Variants of a minibinder against a Flavobacteriaceae (3R)-hydroxymyristoyl-[ACP] dehydratase

The binder covered a mostly hydrophobic surface on (3R)-hydroxymyristoyl-[ACP] dehydratase from Flavobacteriaceae, where a helix lay beside a strand and neighboring loops, with charged and polar side chains around the rim. The 83-residue minibinder met this surface mainly through its first and fourth helices.

Target sequence: MILHNFYRITQKSVTAQQRTTEIEINKDHEIYNGHFPGRPVTPGVVLMQLFKEEVERHFQKQLQLVRAENVKFMAVCNPSEDAKVILESEIEETGEFIKLKGLAKNGKGNVLKISSLYRILS

Starting binder sequence: SKKLEARDAAEIAVFLTESLPPTPALEASRRKMKKLAKSPGITAEQVKKILREMVAAVEKYPPSTVRKLVLRILRELIEALSQ

Folding the sequences together gives this model.
């Protein structure tokens, strides 16, 4: 996985319709070097990658992004203010494809919403 | 539809390149992509051309986790638009 030492999983729960994963972000990660002095901001591409890693972990497979839509940033994720992020994922496998509907949240509310389709790489 | 649409790819590329500090080359390609994303006649070939410009611009950044992620996704968008 690409986000080495960026986060740790602190809690997981799964229902028939939804996976919920609580993570703790390492606020001292190199991602935040210069981004930004005095106010760390989690890059949007990193937030997208968190959901890809959730799906890859669930299936133990490598994934190729085939489609993404409704990518919406709703709030800044500053791990110095709140290092805890909740990832809500609805995951559906159909043949060689995996559909993800993801919502990232923190103590202040919604951070990122995404719908994506991945192809499983053999 | 399971096919990546040209406008979606353009919007994703603009979104993910915001994760990098600006350079003249990257900002030029982002401006072109933003304009293309508003075009009613947007095509996959137009988007792929600008995606390749973005890849070249991002390749000039120092090694970092963000650079690696941006490059991987940009290249995946190019491949998906070619199918």
């Amino acid at each position: 996985m690409i986000l080495h030492n960026f986060y740790r999983i602190t809690q997981k729960s799964v229902t028939a319709q939804q996976r919920t994963t609580e993570i703790e972000i390492n606020k001292d990660h190199e991602i935040y070097n210069g981004h930004f002095p005095g106010r760390p901001v989690t890059p949007g591409v990193v937030l997208m990658q968190l959901f890809k890693e959730e799906v890859e972990r669930h299936f133990q497979k490598q994934l190729q992004l085939v489609r993404a839509e409704n990518v919406k940033f709703m709030a800044v994720c500053n791990p110095s203010e709140d290092a805890k992020v909740i990832l809500e994922s609805e995951i559906e496998e159909t043949g060689e494809f995996i559909k993800l509907k993801g919502l990232a949240k923190n103590g202040k509310g919604n951070v990122l919403k995404i719908s994506s389709l991945y192809r499983i790489l053999s | 539809s399971k096919k990546l649409e040209a406008r979606d790819a353009a919007e994703i590329a603009v979104f993910l390149t915001e994760s990098l500090p600006p350079t003249p080359a990257l900002e030029a390609s982002r401006r072109k992509m933003k304009k293309l994303a508003k075009s009613p006649g947007i095509t996959a070939e137009q988007v792929k051309k600008i995606l390749r410009e973005m890849v070249a611009a991002v390749e000039k950044y120092p090694p970092s986790t963000v650079r690696k992620l941006v490059l991987r996704i940009l290249r995946e968008l190019i491949e998906a638009l070619s199918q």

Nothing was measured in a lab; all structures and outcomes came from computational prediction. Each design was made from, and compared with, the best sequence up to that point, called the parent. Target residues are marked as such, and all others belong to the binder.

1. V70F replaced a helix 4 valine that rested against target Val45. The change was computed to be strongly unfavorable and was dropped. No reliable binding arrangement emerged, perhaps because a phenyl ring needed more room than there was next to the target helix.

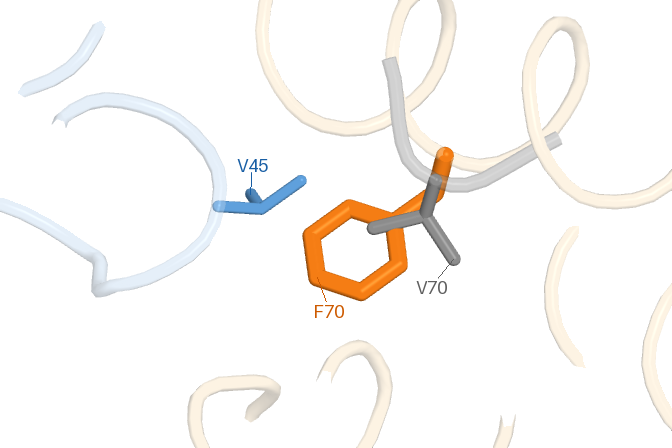
V70F beside target Val45, with the old side chain in gray, the new one in orange and the target in blue. Each close-up shows one of several predicted models, with close polar atoms joined by dashes; the text follows the consensus of the predictions, so the two can differ.

2. S1W and L16F altered the terminal serine, which grazed target Arg67, and a helix 1 leucine that lay against target Val45. This design underperformed in silico by a wide margin, and its position on the target was uncertain. Crowding at position 16 was a plausible cause, though neither change was tested alone.

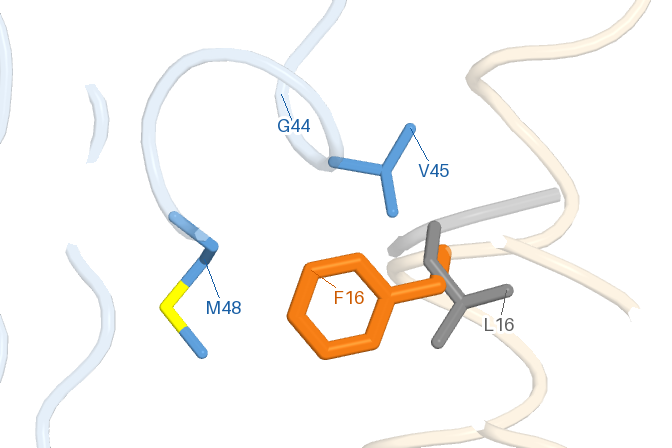
L16F with target Gly44, Val45 and Met48.

3. L69G and E76L both fell in helix 4. Leu69 had nestled among target Ile2, Val45, Val46 and Gln49, while Glu76 formed a salt bridge with target Lys52. The pair was expected to hurt badly, and gave no dependable complex. Glycine removes hydrophobic bulk and tends to destabilize helices, and leucine cannot pair with a charge, so either change could have contributed.

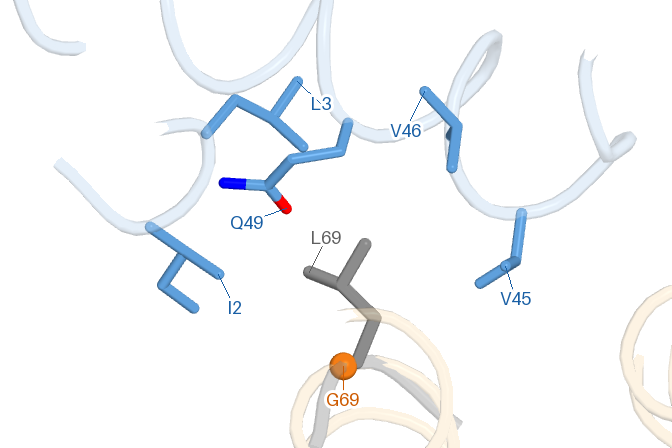
L69G laid onto the parent's pose, with target Ile2, Leu3, Val45, Val46 and Gln49.

4. I12V and F15V shortened two helix 1 side chains. Ile12 had touched target Ala68, and Phe15 sat among target Gly44, Met48, Val71 and Phe73. The computed result was about level with the parent, which was retained. Val12 met target Leu65, Arg67 and Ala68, Val15 kept the ring's partners except target Gly44, and Glu76 lost its salt bridge. The changes could each have been harmless, or could have offset one another.

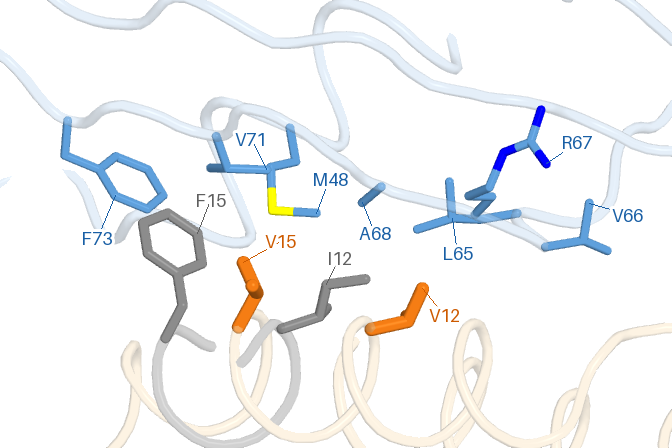
I12V and F15V with target Met48, Leu65, Arg67, Ala68, Val71 and Phe73.

5. F15I exchanged the same ring for a branched chain, and R72M replaced a helix 4 arginine that touched target Ile2 near the like charge of target Lys52. Together they underperformed in silico. Ile15 reached only target Met48 and Val71, Met72 stayed on target Ile2, and the Glu76 salt bridge disappeared. These losses may have outweighed any relief from charge repulsion.

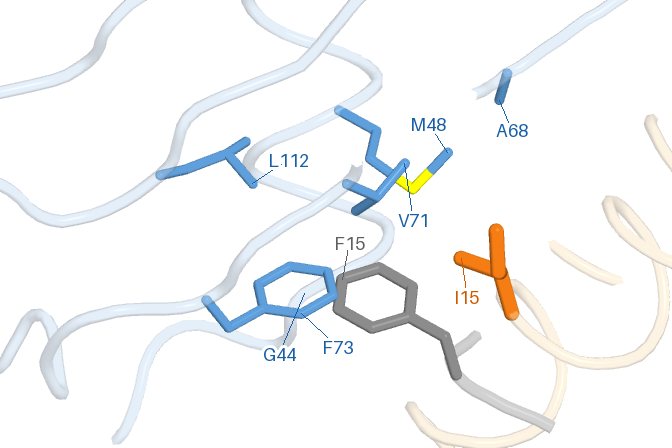
F15I among target Gly44, Met48, Val71 and Phe73.

6. D8L replaced a helix 1 aspartate that paired with target Arg67 close to target Glu69, and V66W replaced a helix 4 valine lying on target Ile31 and Pro43. The combination was computed to be highly unfavorable. The binder could not be placed with confidence, leaving both the missing charge and the bulky indole as possible causes.

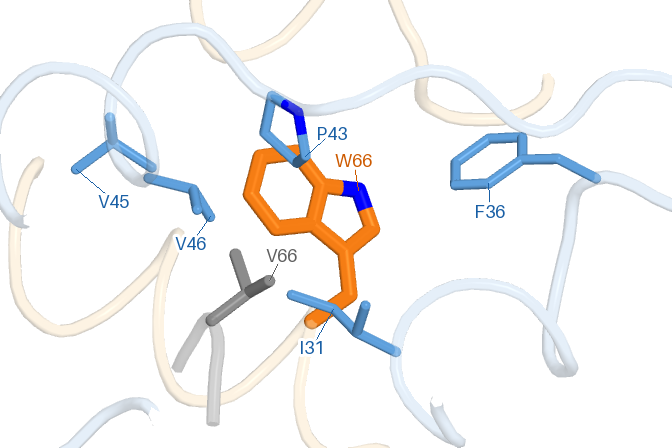
V66W with target Ile31, Phe36, Pro43, Val45 and Val46.

7. E5Q neutralized a helix 1 glutamate that had no consistent partner on the target. It made essentially no difference in silico and was not carried forward. Gln5 only brushed target Arg67, and Arg72 slipped off target Ile2, suggesting that little depended on the charge at position 5.

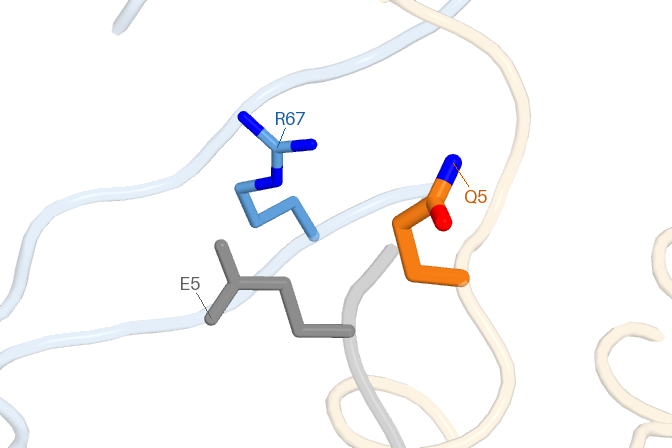
E5Q next to target Arg67.

8. V70Q put a longer, polar side chain in place of the valine facing target Val45. It was expected to hurt. Gln70 still reached that residue, but Ser19 lost both its packing against target Val45 and its hydrogen bond to that residue's backbone. Glutamine probably disturbed the seating of the neighboring binder helix.

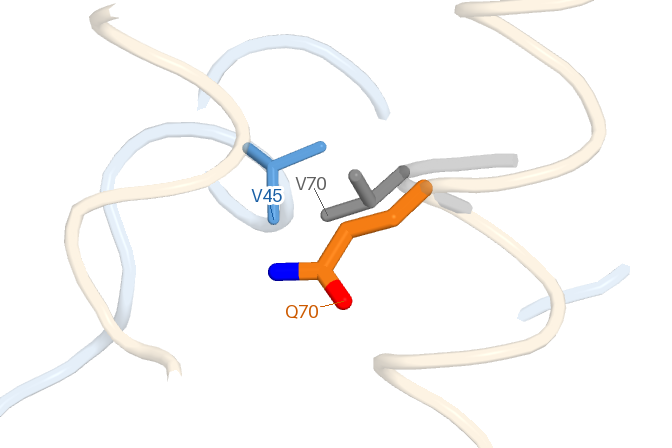
V70Q facing target Val45.

9. V66L added one carbon to the side chain that touched target Ile31 and Pro43. The design underperformed the parent in silico. Leu66 kept only target Pro43, while Ser19 and Val70 both came away from target Val45. As leucine is also hydrophobic, the likely problem was size or shape.

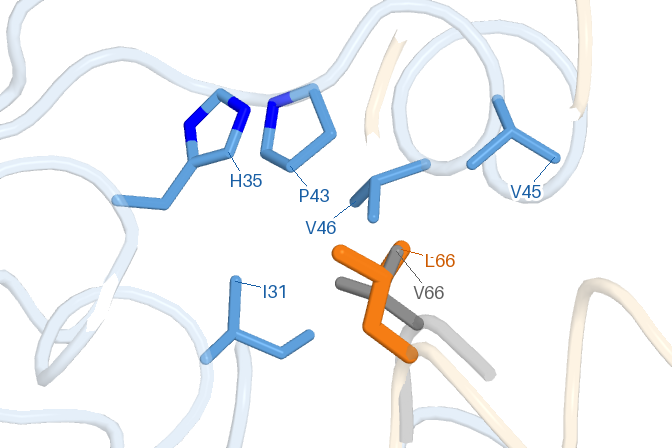
V66L with target Ile31, His35, Pro43, Val45 and Val46.

10. E5I and L69F changed the glutamate with no steady contact and the leucine surrounded by target Ile2, Val45, Val46 and Gln49. The result was computed to be very unfavorable, with no trustworthy arrangement to inspect. A rigid ring may have fitted the leucine's niche poorly, although an effect of Ile5 could not be excluded.

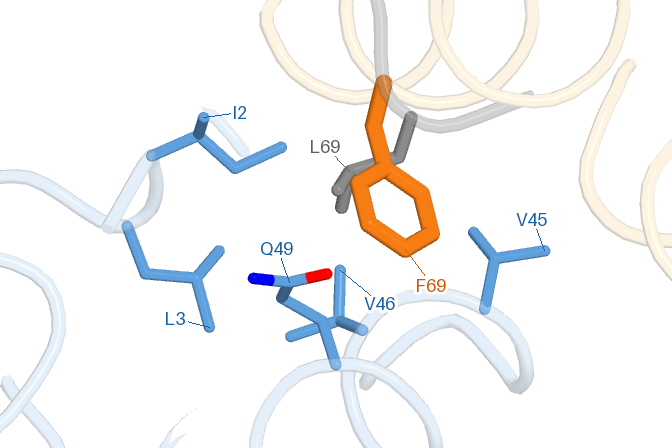
L69F among target Ile2, Leu3, Val45, Val46 and Gln49.

11. K2L replaced a helix 1 lysine lying along target Phe97 and Leu117, and F15Y added a hydroxyl to the ring held by target Gly44, Met48, Val71 and Phe73. These changes were expected to hurt. Leu2 retained only target Phe97, and Tyr15 only target Val71. The hydroxyl may have been unwelcome in a nonpolar pocket, but both positions lost contacts.

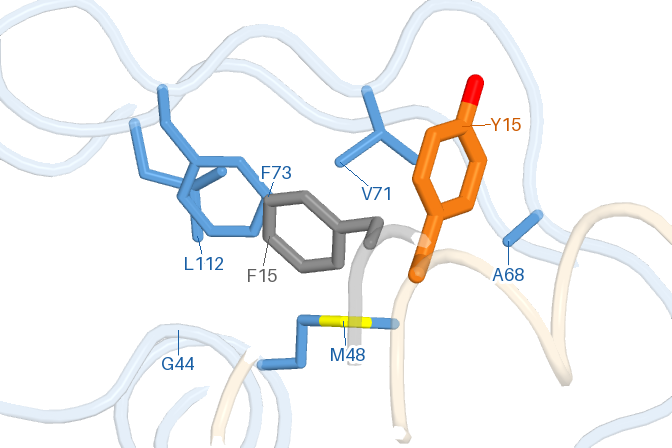
F15Y with target Gly44, Met48, Val71 and Phe73.

12. D8E lengthened the acid paired with target Arg67, while F15R put a charged residue in place of the ring in the target's Met48 and Phe73 pocket. In silico, the design underperformed severely. Glu8 preserved the salt bridge; Arg15 touched target Phe73 and hydrogen-bonded to the backbone of target Val71, but left target Gly44 and Met48. The new polar bond probably could not repay the lost hydrophobic packing, though F15R was not isolated.

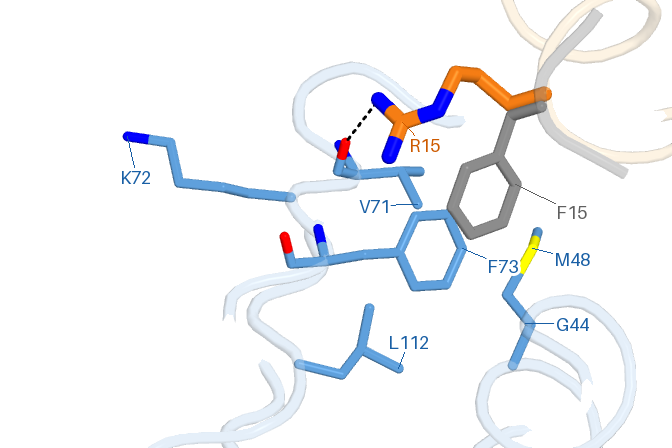
F15R with target Gly44, Met48, Val71, Lys72 and Phe73.

13. K2E reversed the charge beside target Phe97 and Leu117, and T65I replaced a helix 4 threonine that hydrogen-bonded to target Glu30 and touched target Ile31. The pair was computed to be strongly unfavorable, and no credible complex resulted. Isoleucine lacks the hydroxyl needed for that bond, which offered one explanation; the charge reversal offered another.

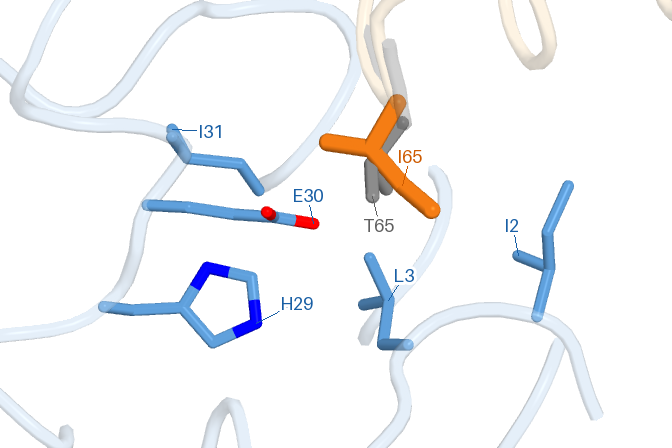
T65I near target His29, Glu30 and Ile31.

14. E5Q, at the position without a steady partner, was combined with F15N, at the ring contacting target Gly44, Met48, Val71 and Phe73. The design underperformed in silico. Gln5 skimmed target Arg67, and Asn15 scarcely reached target Val71 and Phe73. Since E5Q alone had been neutral, the small, polar asparagine was the likelier cause.

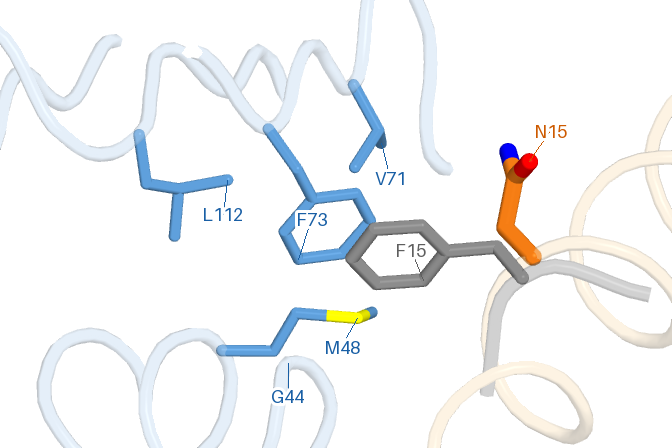
F15N with target Gly44, Met48, Val71, Phe73 and Leu112.

15. I12V alone trimmed one carbon from the isoleucine touching target Ala68. It outperformed the parent in silico by a large margin and became the new parent. Val12 stayed on target Ala68, Ala80 gained contact with target Val66, and Lys2 left target Phe97. These modest shifts did not fully explain the gain, though a smaller residue may have let the helices settle better. The result also suggested that F15V had cancelled this benefit in design 4.

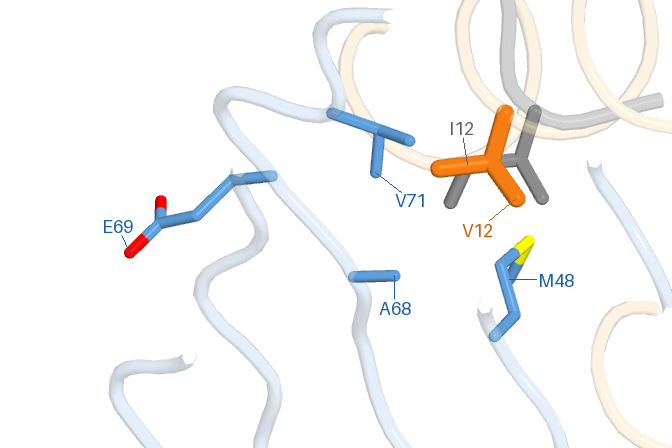
I12V with target Met48, Ala68, Glu69 and Val71.

16. L16Y replaced a leucine that, in this parent, touched target Val45 and Met48. The change was expected to hurt greatly and was discarded. The binder had no well-defined placement, as in the design carrying L16F, which pointed to too little space for an aromatic ring against the target helix.

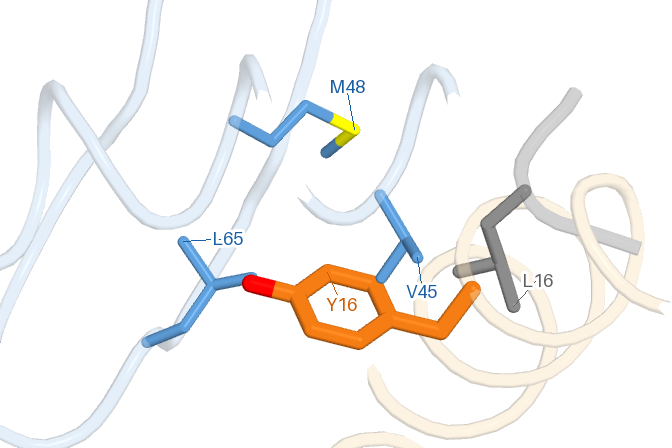
L16Y with target Val45, Met48 and Leu65.

17. E76D shortened the helix 4 acid that paired with target Lys52 and lay against target Gln64 and Leu65. It was computed to be favorable and was carried forward with I12V. Asp76 gave up the salt bridge, kept the other contacts and hydrogen-bonded to the backbone of target Leu65, while Asp8 regained its salt bridge with target Arg67. A short side chain anchored to the strand may have been worth more than a flexible charge pair.

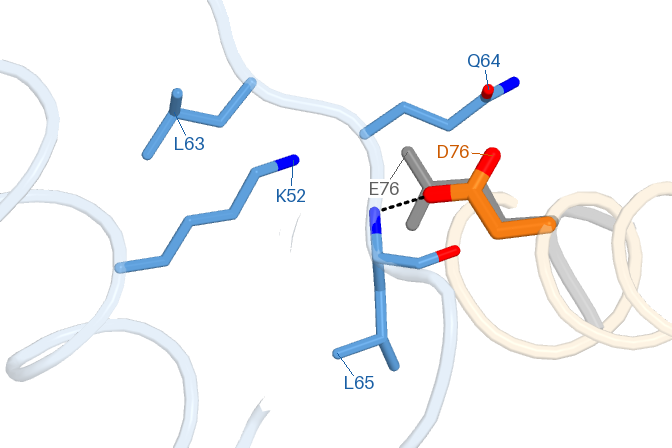
E76D with target Lys52, Leu63, Gln64 and Leu65.

18. L4E and L16V changed two helix 1 leucines, the first just grazing target Arg67 and the second resting on target Val45. The pair was expected to help, and both were kept. Glu4 remained at the fringe of target Arg67, Val16 touched target Val45 and Met48, and Ile73 gained contacts with target Met48 and Leu65. Valine may have made room for closer packing, and glutamate may have added mild attraction to the arginine, but their shares could not be separated.

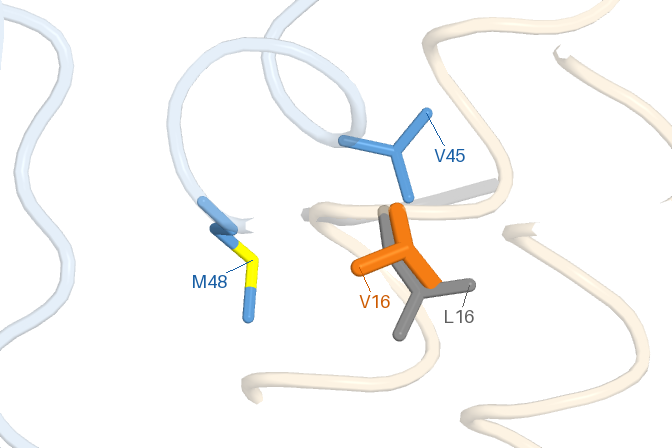
L16V against target Val45 and Met48.

Design 18 was the best overall. It carried L4E, I12V, L16V and E76D, far outperformed the starting binder in silico, and had a confidently predicted interface.

Final binder sequence: SKKEEARDAAEVAVFVTESLPPTPALEASRRKMKKLAKSPGITAEQVKKILREMVAAVEKYPPSTVRKLVLRILRDLIEALSQ

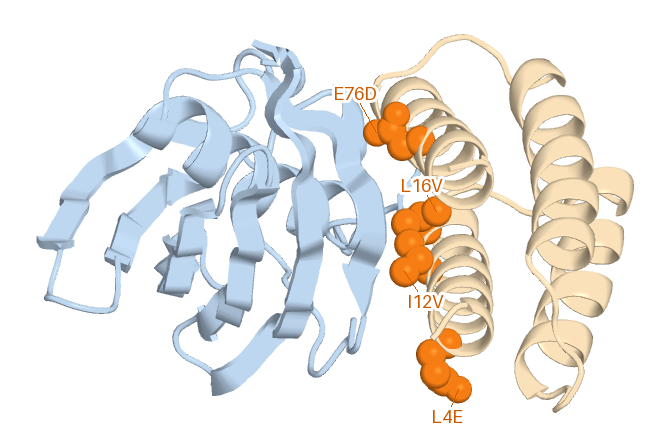
The whole final complex, with the target in pale blue, the binder in pale orange and side chains that differ from the start as orange spheres.

The predictions favored a hydrophobic core built around Phe15, in the pocket of target Gly44, Met48, Val71, Phe73 and Leu112, and Leu69, against target Ile2, Val45, Val46 and Gln49. No design replacing either improved on its parent, although each carried a second change. Around these anchors, compact valines were preferred at positions 12, 16, 66 and 70, with Ile73 and Ala80 extending the packing along the target strand.

At the rim, the favored design used Asp76 and Ser19 for hydrogen bonds to the target backbone, and matched Asp8 with target Arg67, Thr65 with target Glu30 and Glu79 with target Gln64. Of these, only position 76 was varied alone. The predictions argued against aromatic rings at 16, 66, 69 and 70, longer side chains at 66 and 70, glycine at 69, and smaller, polar or charged residues at 15.